# A nanobody against a luciferase domain-containing protein

The target is a luciferase domain-containing protein from Streptosporangiaceae, possibly a single domain of a larger chain. Its site is a largely helical surface, bordered by a strand and loop from near the N-terminus.

Target sequence: MLSRWRPVRDDSNMAVRAHTSDRSTEGVANVAAQLVRWPDLALKRTRRGLGFRSGGREIVRMPGDHTAELLLTTAVIDRWARVLTDCRRVTPGRDAGWVTMTIEGKADADLFLSLVSVAIKVNQASR

Starting nanobody sequence: QVQLQESGGGLVQPGGSLRLSCAASGTTVSSSAMGWYRQAPGKERELVASIFSTGFKMYAESVEGRFTISRDNVKNTLYLQMNSLKPEDTAMYYCRDFDTDSWGQGTQVTVSS

Residues are numbered sequentially along each chain, without an antibody numbering scheme. The target's W80, V83, L111, L115 and V118 form a hydrophobic patch, with R79 and K121 supplying positive charge and S114 and S117 offering hydroxyls. All structures and binding effects here are computed, not measured, and may be mistaken. Each step mutates the best design so far, called the parent.

## The acidic residues of CDR3

The first step, D101->E, is predicted to bind far worse. In the parent, the binder's D101 rests against the target's R79. Glutamate keeps the charge and adds a methylene, so reach may matter here, but the variant has no reliable pose to confirm this.

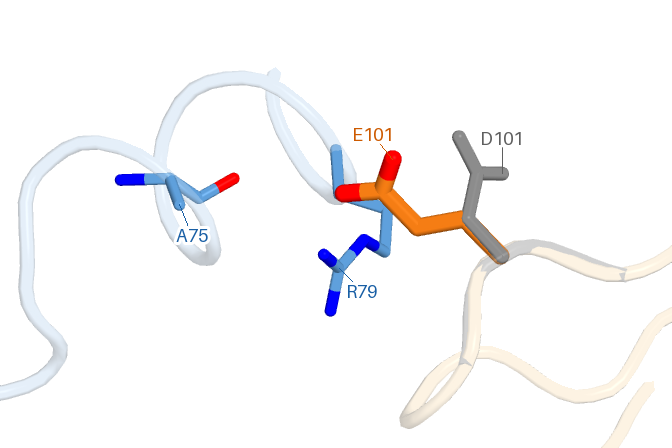
D101->E on the parent's pose near target A75 and R79, with the old side chain gray, the new one orange and target residues blue. These views use one predicted model apiece and draw its polar contacts as dashes; the discussion ignores those that don't recur across predictions.

D99->G is predicted to diminish binding sharply. The aspartate forms a salt bridge with the target's K121 and a backbone hydrogen bond to R79. Glycine removes the charge and may loosen the loop, and the model finds no dependable placement for the binder.

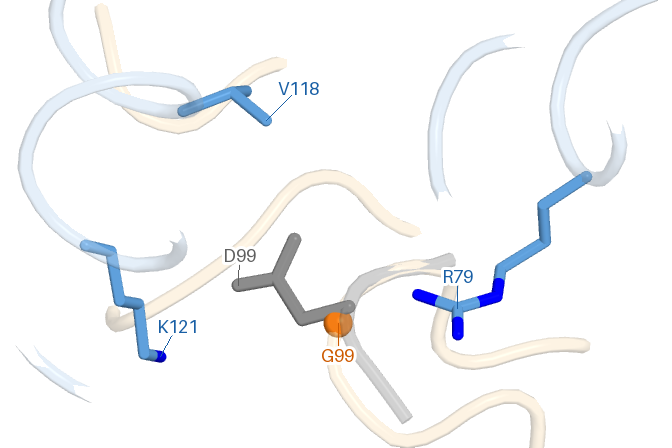
D99->G on the parent's pose, with target R79, V118 and K121.

## CDR2 and the hydrophobic patch

With F52->S, the nanobody is predicted to bind much worse. Its F52 lies against the target's W80, L111, S114, L115 and V118. A small polar serine cannot cover that surface, which probably explains why no convincing complex emerges.

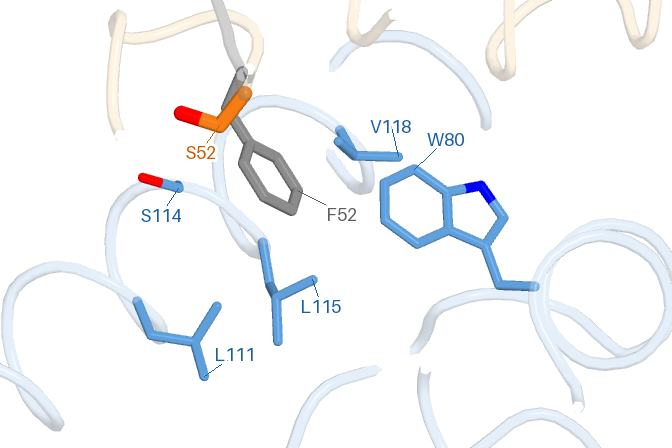
F52->S on the parent's pose, with target W80, L111, L115 and V118.

Together, F52->L, F56->G and D101->W are predicted to diminish binding greatly. Besides shrinking residue 52, they remove the ring that touches the target's P7, D110 and L111 and replace the acid beside R79. The pose is uncertain, and no single mutation can be blamed.

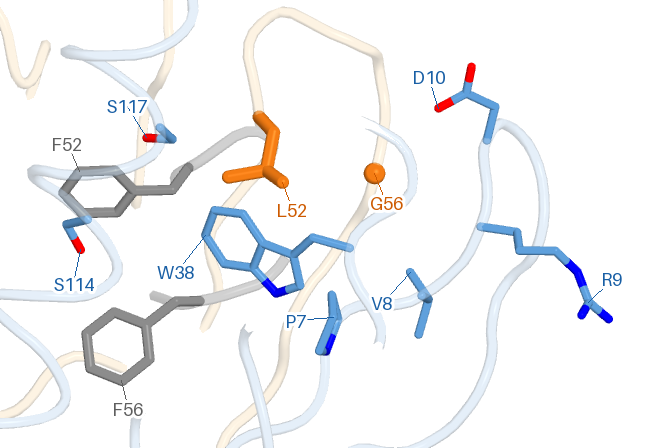
F52->L and F56->G, with target P7, V8, S114 and S117.

The combination of K57->G, Y59->E and T100->R is also predicted to bind far worse. In the parent these residues only graze the target's V8, A15 and R79, respectively. Such faint contacts do not explain the loss of a settled pose, although an arginine near R79 could be repelled.

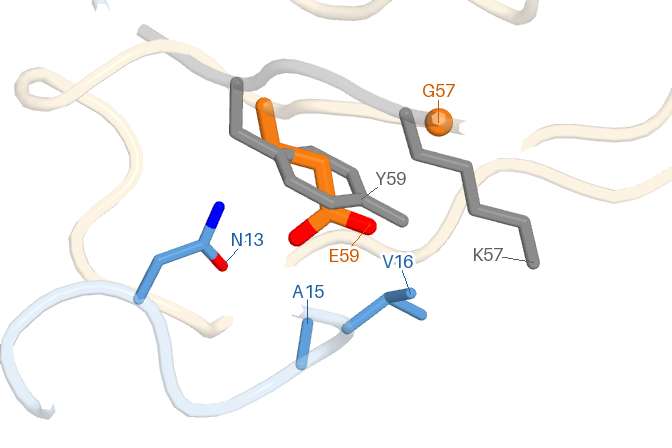
Y59->E and K57->G on the parent's pose, with target N13, A15 and V16.

A step joining F52->L, F56->L and D99->S is predicted to bind much worse. Both leucines remain hydrophobic but offer less surface than the rings, while serine gives up the salt bridge to the target's K121. With no trustworthy pose, their effects cannot be separated.

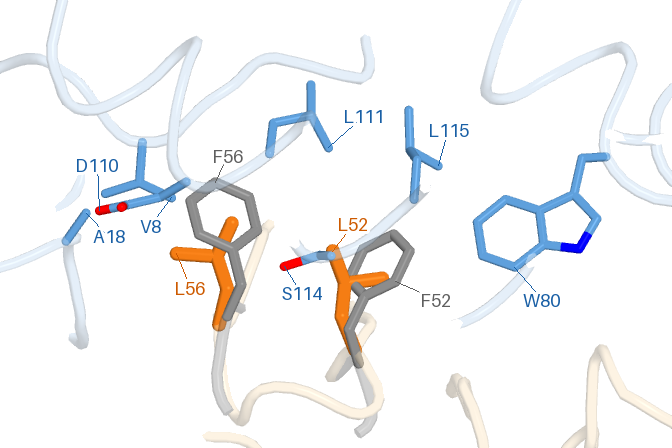
F52->L and F56->L on the parent's pose, with target W80, D110, L111 and L115.

F52->W alone is predicted to diminish binding severely, again leaving the pose unresolved. The indole may be too large for the space that phenylalanine fills between the target's W80 and V118. Since serine also fares badly, fit seems to matter more than bulk.

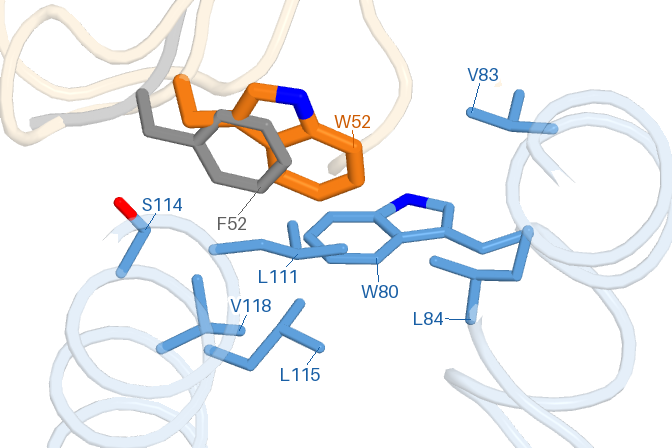
F52->W, with target W80, L111, L115 and V118.

## The positively charged rim

The CDR1 mutation S32->Y is predicted to bind far worse. The serine just brushes the target's K121, so little direct contact is at stake. A large ring might crowd this edge, though the model gives no firm arrangement to inspect.

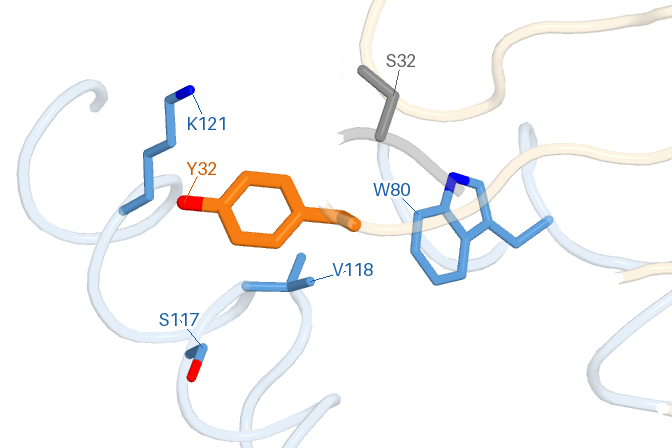
S32->Y, with target W80, V118 and K121.

In CDR3, F98->E is predicted to leave binding about the same. Glutamate keeps the backbone hydrogen bond to the target's R79 and the packing on W80, and adds a salt bridge to R79 and a hydrogen bond to W80. The pose shifts, however: the binder's R96 comes to lie against R79, while A33 loses W80, F52 loses L111, and D99 loses its backbone bond to R79. Gains and losses appear to cancel, and the starting design remains the parent.

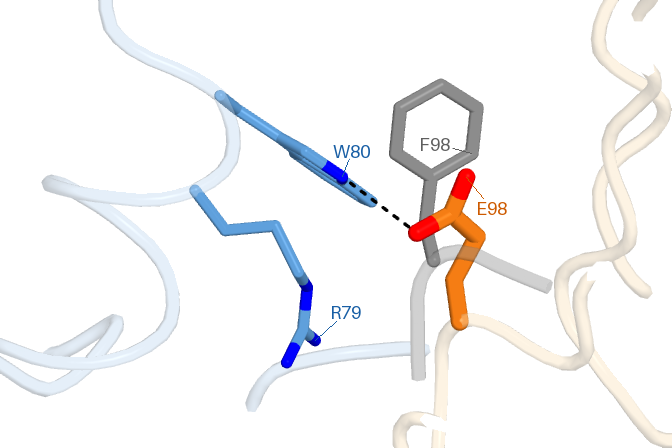
F98->E, with target R79 and W80.

## Around the target's tryptophans

S50->V, in CDR2, is predicted to boost binding greatly. The serine makes no lasting contact with the target, whereas valine packs against both W5 and W80 as the pose adjusts. A compact nonpolar group plausibly fills a space between aromatic rings that suits a hydroxyl poorly. This variant becomes the parent.

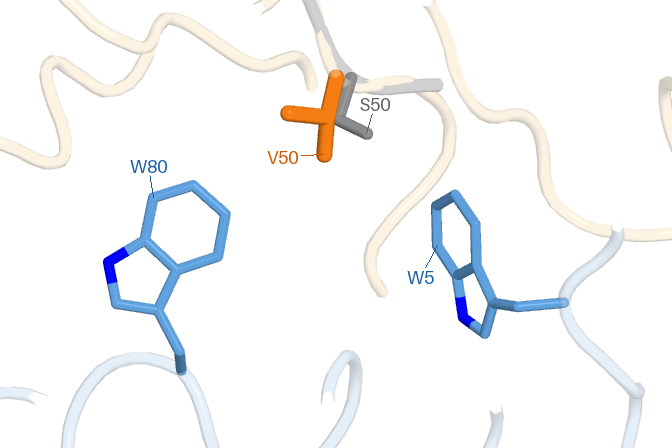
S50->V, with target W5 and W80.

Applied to it, S32->D, V50->S and D99->F are predicted to bind far worse, with no clear pose. The step undoes the valine's packing, removes the salt bridge to the target's K121 and puts a new acid near that lysine. Reverting V50 is probably costly, but the other mutations may contribute.

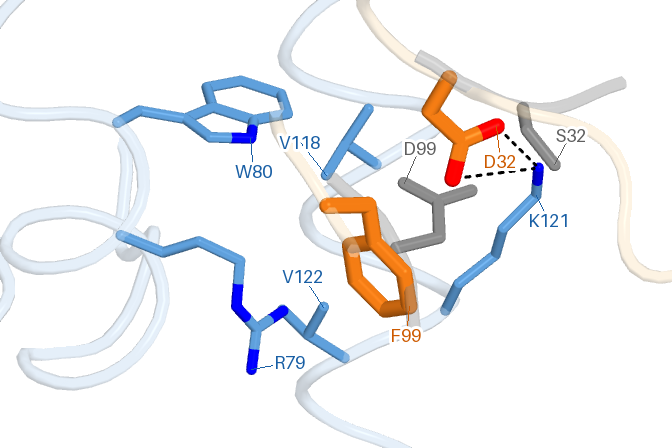
D99->F and S32->D, with target R79, W80 and K121.

F52->Y is predicted to diminish binding steeply. Tyrosine adds only a hydroxyl to the ring lying among the target's W80, L111, L115 and V118, yet the binder cannot be placed with confidence. The hydroxyl may lack room or a polar partner, consistent with a snug, nonpolar site.

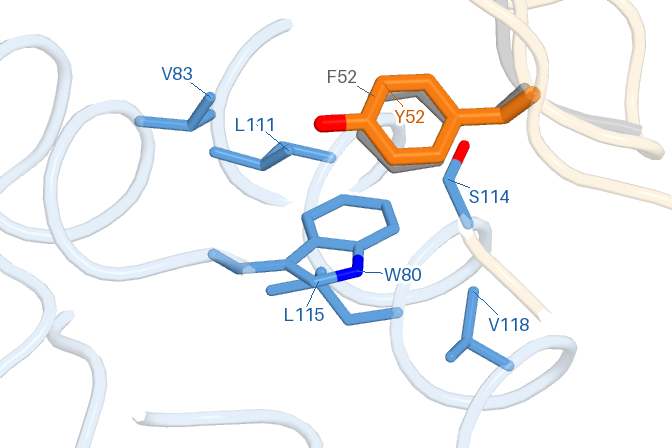
F52->Y, with target W80, L111, L115 and V118.

The set F56->L, Y59->W and F98->I is predicted to bind better. Where F56 touches the target's D110 and L111 in this parent, leucine also reaches P7, R9 and S114. W59 stays against V8, and I98 keeps the backbone bond to R79 and the contact with W80 while adding packing on R79. Elsewhere, the binder's S32 gains a hydrogen bond to K121 and R96 meets R79, though F52 loses L111. The aliphatic side chains may fit more closely, but the credit belongs to the set, and all three are carried forward.

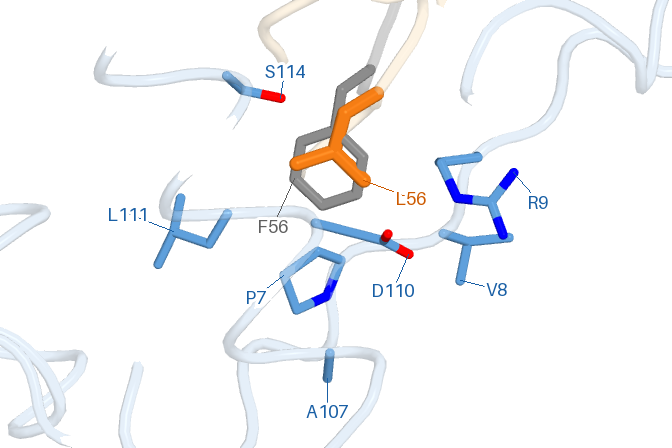
F56->L, with target P7, R9, D110, L111 and S114.

## The edges of the patch

S53->H is predicted to bind much worse. Like serine, histidine hydrogen-bonds to the target's S117, and it packs against that residue too. Yet the binder's S32 loses its bond to K121, F52 loses V118, and L56 loses S114. The larger side chain seems to prop the surfaces apart.

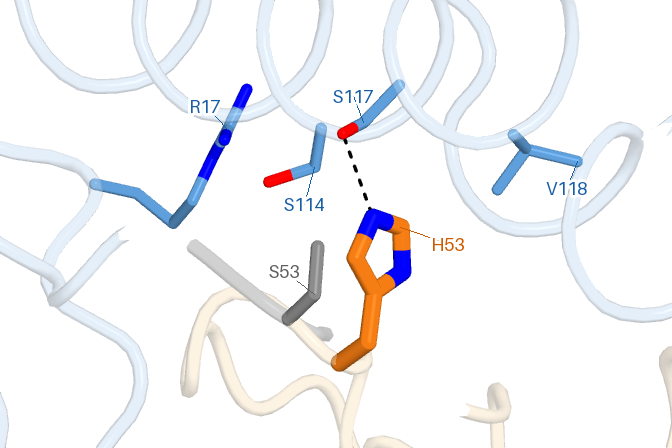
S53->H, with target S114, S117 and V118.

At the same position, S53->A is predicted to boost binding. Alanine gives up the hydrogen bond and only skims the target's S117. The binder's M58 gains contact with V83, while L56 lets go of R9. Read alongside histidine, this suggests that small size matters more here than hydrogen bonding. The parent now carries A53.

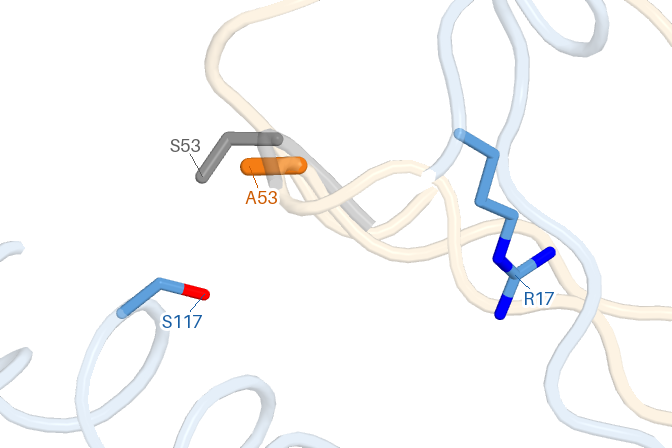
S53->A, with target R17 and S117.

On this parent, S32->Y is predicted to diminish binding markedly, as it does on the starting design. Tyrosine trades serine's hydrogen bond to the target's K121 for packing. The binder's D99 no longer packs against K121 and M58 leaves V83, losses apparently not repaid by a new salt bridge from E44 to the target's R82 or by L56 regaining R9. Both trials of tyrosine point to limited room beside the lysine.

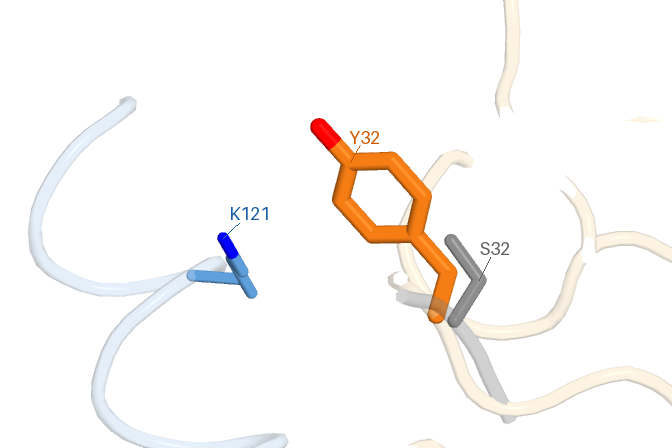
S32->Y, with target K121.

L56->I is predicted to bind far worse. Isoleucine retains the target's P7 and D110 and picks up R9, but loses L111 and S114. The two side chains are isomers, so shape is the likely cause: branching nearer the backbone may keep isoleucine from reaching the helix as leucine does.

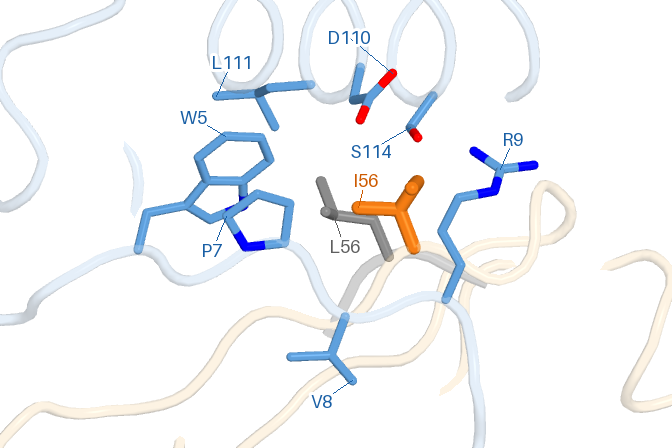
L56->I, with target P7, R9, D110, L111 and S114.

## The whole interface

The best design carries S50->V, S53->A, F56->L, Y59->W and F98->I. It has a confidently modelled interface and is predicted to bind far better than the start.

Final nanobody sequence: QVQLQESGGGLVQPGGSLRLSCAASGTTVSSSAMGWYRQAPGKERELVAVIFATGLKMWAESVEGRFTISRDNVKNTLYLQMNSLKPEDTAMYYCRDIDTDSWGQGTQVTVSS

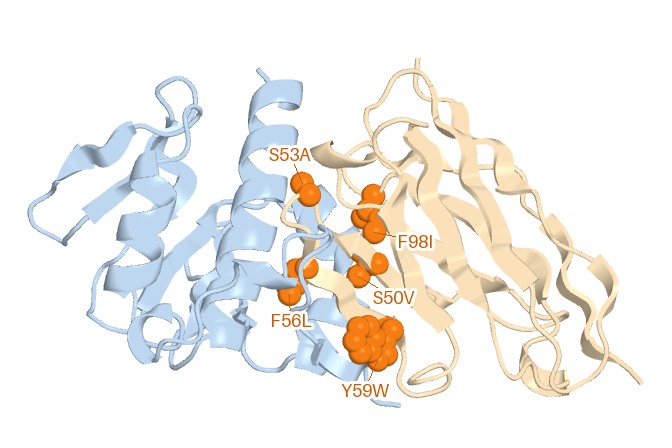
The final complex, with the target pale blue, the binder pale orange and side chains that differ from the start shown as orange spheres.

The predictions favor a closely fitted hydrophobic center. The binder's F52 covers the target's W80, S114, L115 and V118, and serine, tryptophan and tyrosine are all poor substitutes. A compact valine at binder position 50 adds packing on W80, joined by A33 and I98, while M58 covers W5 and V83. Leucine suits position 56 better than isoleucine, spanning the target's P7, D110, L111 and S114. Position 98 is more tolerant, accepting glutamate as well as nonpolar residues.

At the rim, the predictions favor small residues at binder positions 32 and 53, and the original aspartates at 99 and 101, beside the target's K121 and R79. The binder's T54 hydrogen-bonds to S114, and backbone bonds tie S31 to K121 and residues 98 and 99 to R79. The changes to avoid are replacing F52, adding bulk at 32 or 53, stripping the side chain from D99 and lengthening D101. A new polar contact is not expected to help if it disturbs the packing around it.